The starting design was a 65-residue helical minibinder, modelled against a PIN domain-containing protein from Rickettsiaceae.

Target sequence: MQQKNKSLLKSEHILLDTSEVITLLKKETGYKLIEEIIANSSISSVNLSELVSVLVRTNIPMHEIDKIITDIVPTIIPFSKEIAIEAGKLTSFTKQYGLSLGDRACIATGMYHNMIIYTTDKIWAELKIKDANIKLIR

Starting binder sequence: RPSRVERLAERFDGDGMTFEELRAAARRIARLRREKAPNLSPEQKAYLRRHMIASGQERRLPDLD

Predicted complex (target, then binder):
């Protein structure tokens, strides 16, 4: 009875980072895979912040940016204390490869919730991080 | 080396996507999310329905239909 919600949201819980959302927006190589999975996808609130940061650099009014975010952003997973600690623990394994806090937050979120993490970054897949299920979209 | 946000922004801006193109892409993605709704069993829908009611999310109940 102590199993946390694992069986409630059947397999195929998918976590995207900001790069995959951009891939979908711009129809970059691999976007068709993202189209197939977007309805079952989530994004960390940290990666949401990165996406907003990208969009606010445009000259688009903030009200329109809000509408765009509502349309494109899948389920948002909060960056909790527990996930933040896990992201911090990843630092020694990932920093030398150029992974940012946003990258670690995404990976830690996926590890914590047993999600499949899709990425465009080959380095994530090559790191073989224990308990992280990382897949490349291209 | 530029920051992650700077790299993402450069990639986003590289092809010159207009506001109209961005809005159209966003609407396309919203349609995809609705059309490819999660493949949920009746048991999963019942669980989510109960959870939504218990957490005050009654407005989202039609999403399960």
């Amino acid at each position: 009875m102590q199993q946390k919600n694992k069986s409630l949201l059947k397999s195929e819980h998918i976590l995207l980072d900001t790069s995959e959302v951009i891939t979908l927006l711009k129809k970059e190589t691999g976007y068709k895979l993202i189209e197939e999975i977007i309805a079952n996808s989530s994004i960390s609130s940290v990666n949401l912040s990165e996406l907003v940061s990208v969009l606010v650099r445009t000259n688009i009014p903030m009200h329109e940016i809000d509408k765009i975010i509502t349309d494109i952003v899948p389920t948002i997973i909060p960056f909790s204390k527990e996930i933040a600690i896990e992201a911090g623990k990843l630092t020694s394994f990932t920093k030398q490869y150029g992974l940012s806090l946003g990258d670690r937050a995404c990976i830690a979120t996926g590890m914590y919730h047993n999600m499949i993490i899709y990425t465009t970054d080959k380095i994530w897949a090559e790191l073989k991080i224990k308990d992280a299920n990382i897949k490349l979209i291209r | 080396r530029p920051s992650r946000v700077e790299r993402l922004a450069e990639r986003f801006d590289g092809d010159g996507m207009t506001f109209e193109e961005l809005r159209a892409a966003a609407r396309r993605i919203a349609r995809l999310r609705r059309e490819k709704a999660p493949n949920l069993s009746p048991e999963q829908k019942a669980y989510l329905r109960r959870h939504m009611i218990a957490s005050g999310q009654e407005r989202r109940l039609p999403d399960l239909d």

Every structure and outcome here came from computation, and none was measured in an experiment.

The binder sat on the target through its first two helices. On helix 1, R4 reached the target's acidic D17, E50 and D103, while L8 and F12 lay against a largely nonpolar surface around target I22. In the following loop, binder D15 paired with target K26. Helix 2 rested L22 and I29 against target L25 and its neighbours, flanked by salt bridges from binder R23 to target D71 and from binder R28 to target E35. Each trial altered the best design so far, called the incumbent, and was judged against it.

Trial 1, Y47K, was a predicted improvement on the starting design. The tyrosine, on binder helix 3, had found no stable partner, whereas the lysine lay against target H13. Nearby, binder H51 met target H113, and binder S55 gained a hydrogen bond to the backbone of target I76. The lysine formed no salt bridge, so the benefit may have come from a better seating of helix 3 more than from charge. Y47K was carried forward.

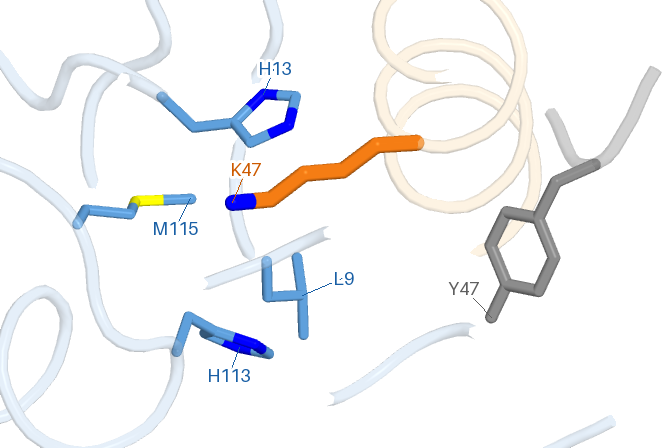
Y47K near target L9, H13, H113 and M115, with the old binder laid onto the new pose, the old side chain in gray, the new one in orange and target residues in blue. Throughout, dashed lines are the polar contacts of just the one model drawn; only those that persist from model to model count as bonds in the text.

In trial 2, R28Y lowered predicted binding. The arginine on helix 2 had leaned on target K27, despite their like charges, and formed a salt bridge with target E35. Tyrosine still reached E35 with a hydrogen bond, but the K27 contact disappeared, and binder L32 and L40 lost packing too. A neutral hydroxyl was probably a poor exchange for the charge pair, and R28 stayed.

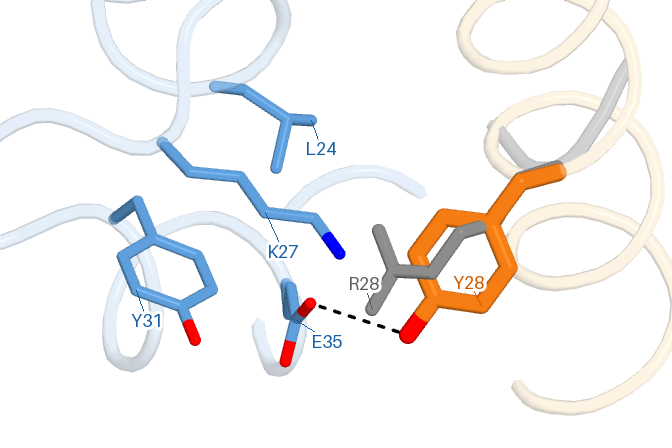
R28Y beside target L24, K27, Y31 and E35.

The paired substitutions of trial 3, F12L and F19Y, appeared beneficial to modelled binding. On helix 1, leucine gave up the phenylalanine's contacts with target I22 and L55 and settled against L25 and K26, still touching V54 and keeping the backbone hydrogen bond to K26. On helix 2, tyrosine preserved the ring's packing against target I60 and E64 and added a hydrogen bond to E64. Tyrosine generally suits such a border between nonpolar and acidic surface, but the gain cannot be assigned to either substitution alone. Both entered the incumbent.

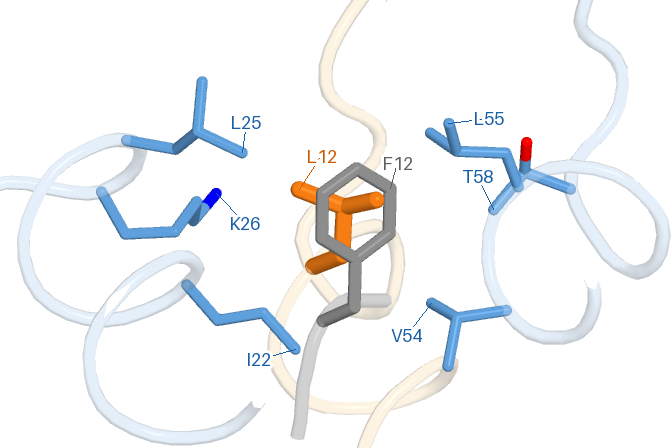
F12L among target I22, L25, K26, V54, L55 and T58.

Trial 4, R4L, was computed to be a regression from the incumbent. The arginine on helix 1 had made salt bridges with target D17, E50 and D103, while leucine only grazed target E50, S100 and D103. Clustered carboxylates attract a long, positively charged side chain, and a shorter hydrocarbon offers them neither charge nor hydrogen bonds. That loss likely explained the result, and R4 was retained.

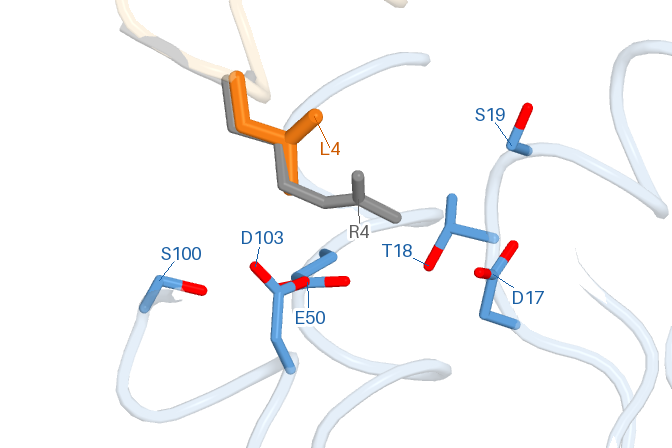
R4L with target D17, T18, S19, E50, S100 and D103.

In trial 5, H51I kept predicted binding about steady. The histidine on helix 3 had touched target H13, I77, H113 and M115, whereas isoleucine confined itself to the target strand at T75 and I77. Binder S55 also lost its hydrogen bond to the backbone of target I76. Nonpolar packing on the strand may have offset these losses, but the substitution was not adopted.

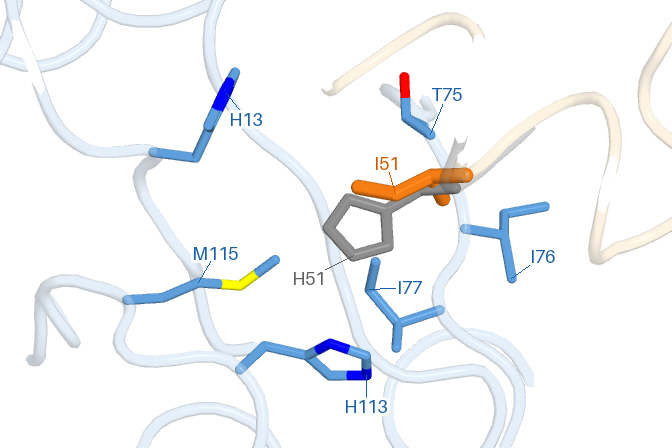
H51I near target H13, T75, I77, H113 and M115.

D15L, in trial 6, appeared detrimental to computed binding. The aspartate, in the loop after helix 1, had formed a salt bridge with target K26. Leucine lay against target K26 and E28 but could not pair with either charge, and binder V5 and L8 lost touch with target V54. The salt bridge may therefore have helped to position helix 1 as well as the loop. The incumbent kept D15.

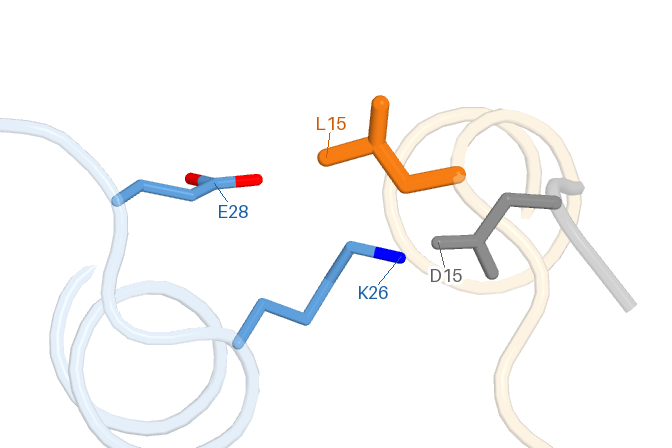
D15L beside target K26 and E28.

Trial 7, K47F, was a predicted improvement on the incumbent. Where the lysine on helix 3 had reached only target H13, phenylalanine spread across target H13, I77, H113 and M115. Binder S41 and Q44 also gained hydrogen bonds to the target backbone, at K10 and E12 respectively. A nonpolar ring plausibly suited this patch of histidine rings and hydrophobic side chains. Aromaticity alone was not the explanation, since the original tyrosine had not engaged the patch. Its hydroxyl may have been hard to accommodate, although the two rings were never compared in the same background. F47 was carried forward.

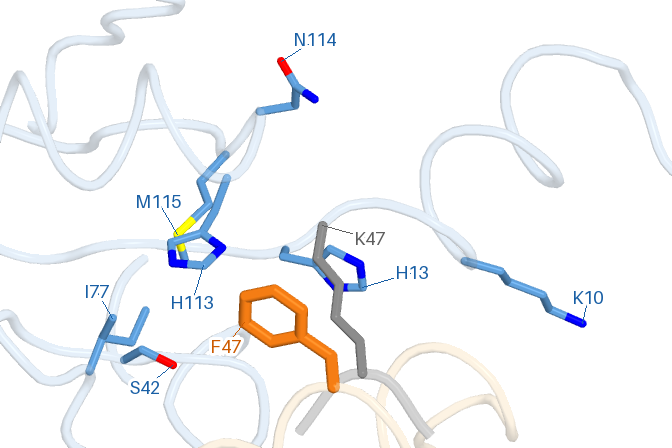
K47F among target K10, H13, I77, H113 and M115.

In trial 8, I29V and H51Y together left modelled binding about where it was. On helix 2, the smaller valine held on to target L24 but no longer reached L25 or I72. On helix 3, tyrosine kept the histidine's contact with target I77 and added P78 and H113. A loss at one site may have cancelled a gain at the other, or both may have mattered little. Neither was kept.

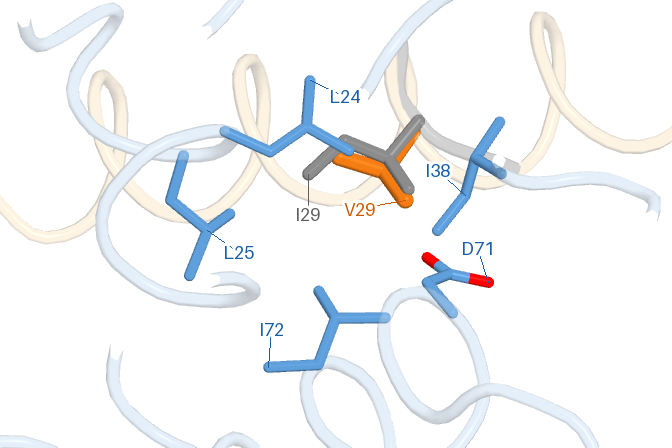
I29V with target L24, L25, I38, D71 and I72.

A9D and R33F, combined in trial 9, appeared harmful to predicted binding. On helix 1, aspartate added a salt bridge to target R57, which the alanine had simply touched. On helix 2, phenylalanine stayed against target A39 but lost the arginine's packing on target I38 and its hydrogen bond to the backbone of target D71. A phenyl ring cannot donate such a bond, which makes R33F the more obvious suspect. However, binder V5 also came away from target S53 and V54, and neither substitution was tested alone. The incumbent stood.

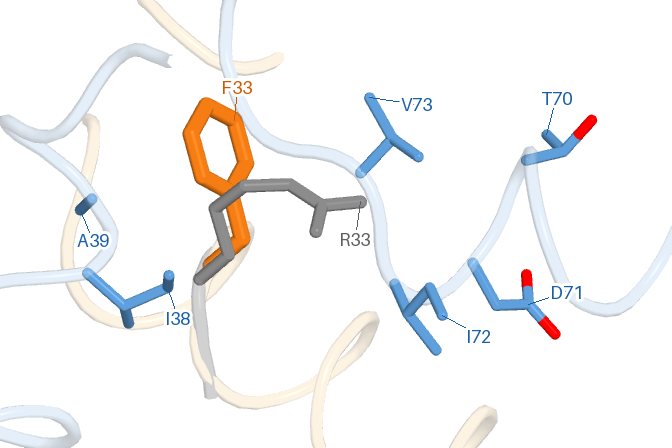
R33F near target I38, A39, T70, D71 and V73.

Trial 10 repeated H51I, and this time it was a computed regression from the incumbent. The isoleucine again lay on target T75 and I77, but its neighbour on helix 3 was now F47, which lost its own contact with I77. Binder L48 also parted from target N40. The branched side chain may have competed with the phenylalanine for the same surface, a cost that would not have arisen with K47. A substitution that is neutral in one background need not be neutral in another. H51 remained.

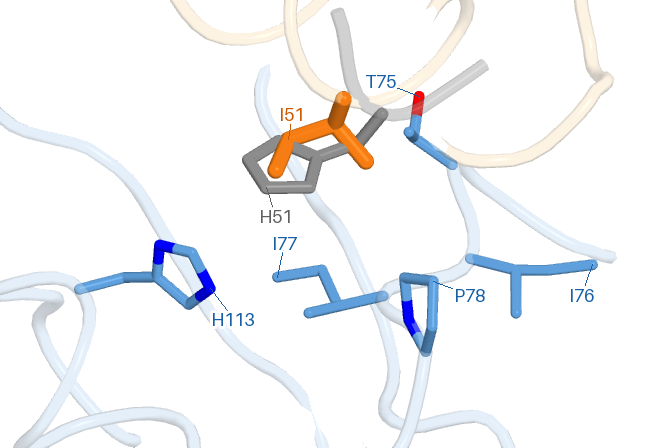
H51I with target T75, I76, I77, P78 and H113.

In trial 11, Q57V sharply lowered predicted binding. The glutamine on helix 4 had hydrogen-bonded to the backbone of target P74 and I76 while resting against T75 and I76. Valine made no lasting contact with the target. Exposed backbone at the edge of a strand favors a partner with polar groups and enough reach, and valine's lack of both probably accounted for the large drop. Q57 was retained.

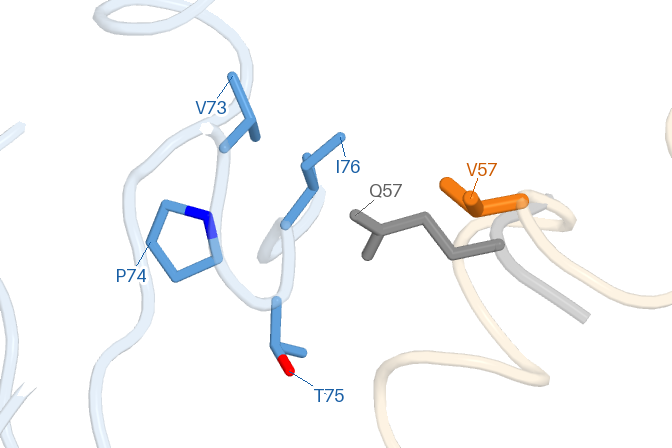
Q57V beside target V73, P74, T75 and I76.

A30S, in trial 12, appeared inconsequential for modelled binding. Alanine and serine both sat against target D71 from helix 2, and no other contact changed. The added hydroxyl found no hydrogen bond with the target, so it seemed to act as just another small side chain. The incumbent kept A30.

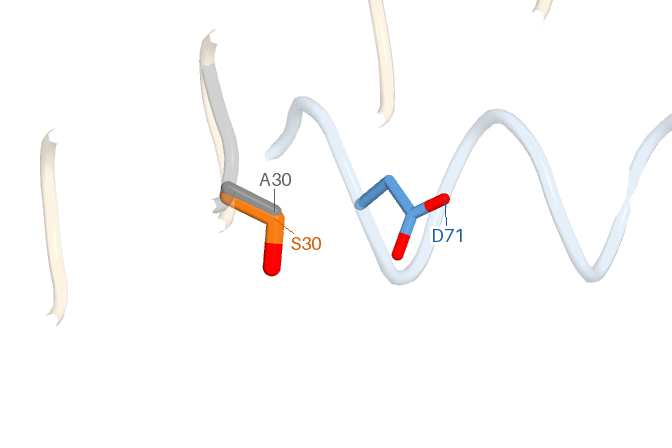
A30S next to target D71.

Trial 13, L12I with L22M, brought no appreciable predicted change from the incumbent. On helix 1, isoleucine exchanged packing on target L25, K26 and V54 for I22 and T58, while the backbone hydrogen bond to K26 survived. On helix 2, methionine reproduced the leucine's contacts with target L25, I60 and I68. This nonpolar surface seemed to accept more than one side-chain shape, at least in this combination. Neither substitution was carried forward.

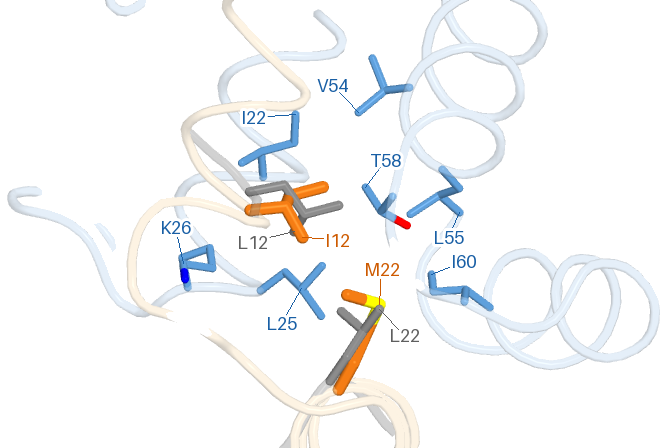
L12I and L22M among target I22, L25, K26, V54, T58 and I60.

In trial 14, R23K and A30R held computed binding roughly steady. Both lay on helix 2, where the lysine at position 23 lost the salt bridge to target D71 and the new arginine, two turns along, formed one with that same residue. The charge pair had in effect moved, which suggests that D71 could be served from either position. The incumbent was unchanged.

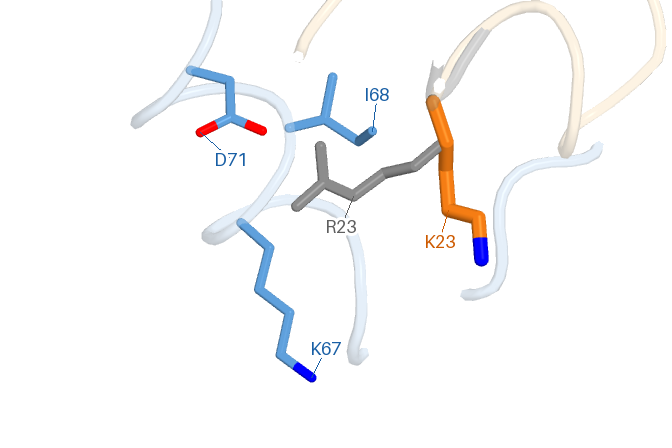
R23K near target K67, I68 and D71.

L40W, in trial 15, appeared strongly detrimental to predicted binding. The leucine, in the loop between helices 2 and 3, had nestled against target A39 and N40. Tryptophan made a hydrogen bond to N40 but lost that packing, and binder L32 and R33 lost their contacts with target I38 and A39 respectively. The bulky ring probably did not fit the leucine's place and disturbed the adjoining end of helix 2. L40 stayed.

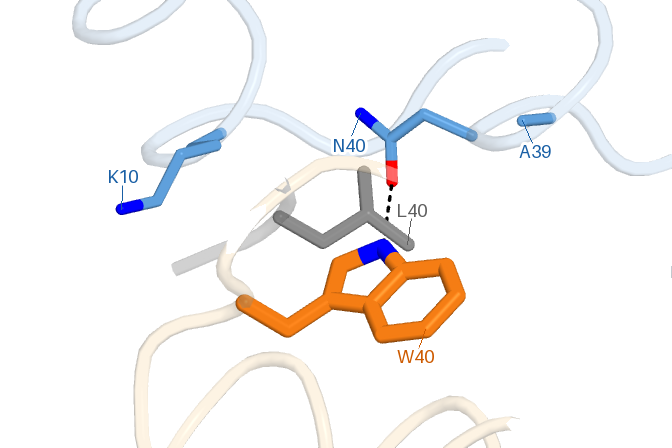
L40W with target K10, A39 and N40.

Trial 16, I29L, was predicted to be about level with the incumbent. From helix 2, leucine kept the contacts with target L24 and L25 and traded target I72 for I38. The two side chains are alike in size and hydrophobicity, so one nonpolar contact presumably stood in for another. The substitution was not adopted.

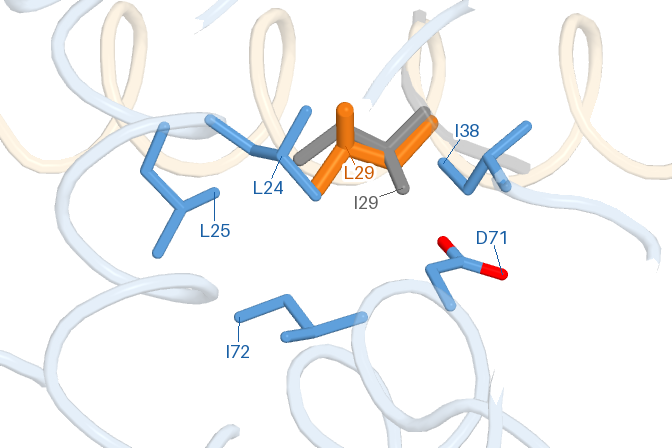
I29L among target L24, L25, I38, D71 and I72.

In trial 17, A25R left modelled binding essentially steady. The alanine on helix 2 had only brushed target L25, while arginine lay against it and hydrogen-bonded to its backbone. Meanwhile binder R28, a turn away, lost its hydrogen bond to the backbone of target L24 and its packing on target K27. The new contacts may simply have come at the expense of the neighbour's, and A25 was kept.

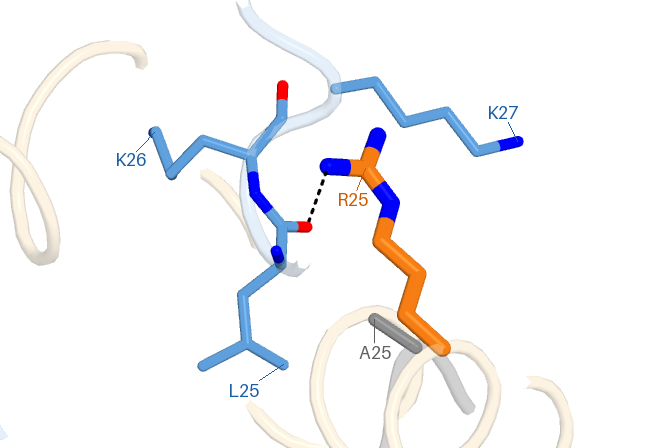
A25R beside target L25, K26 and K27.

The best design overall was the incumbent established in trial 7, which differed from the start by F12L, F19Y and Y47F. Its predicted binding was far better than that of the starting design, and its interface was modelled with confidence.

Final binder sequence: RPSRVERLAERLDGDGMTYEELRAAARRIARLRREKAPNLSPEQKAFLRRHMIASGQERRLPDLD

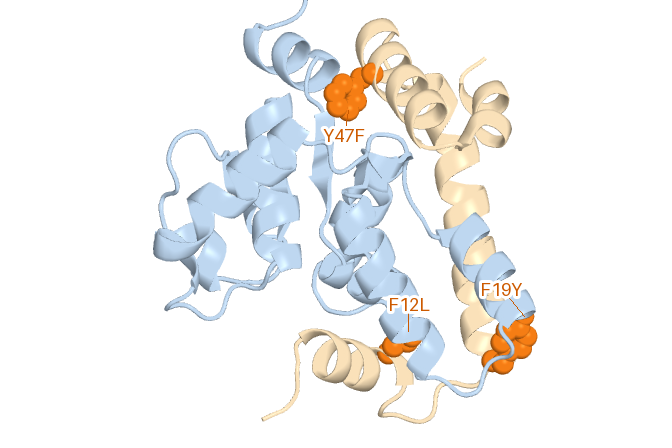
The whole final complex, with the target in pale blue, the binder in pale orange and the side chains that differ from the start as orange spheres.

Against this target, the predictions favored a binder that combined nonpolar packing with well-placed polar anchors. Those anchors were a long positive side chain at binder position 4 for target D17, E50 and D103, an acid at 15 for target K26, arginine at 28 for target E35, and especially glutamine at 57 for the backbone of target P74 and I76. A positive partner for target D71 seemed able to sit at either 23 or 30, and arginine at 33 may also have mattered, though it was changed only as part of a pair.

For packing, the predictions favored phenylalanine at binder position 47, against target H13, I77, H113 and M115, and leucine at 40, against target A39 and N40. They also favored leucine at 12 together with tyrosine at 19, the latter reaching target E64. Medium-sized hydrophobic side chains suited binder positions 12, 22 and 29 around target L25, with some freedom of shape. The changes to avoid were replacing a charged or hydrogen-bonding anchor with a hydrophobic or aromatic residue, placing a bulky ring at 40, and putting isoleucine at 51 beside F47.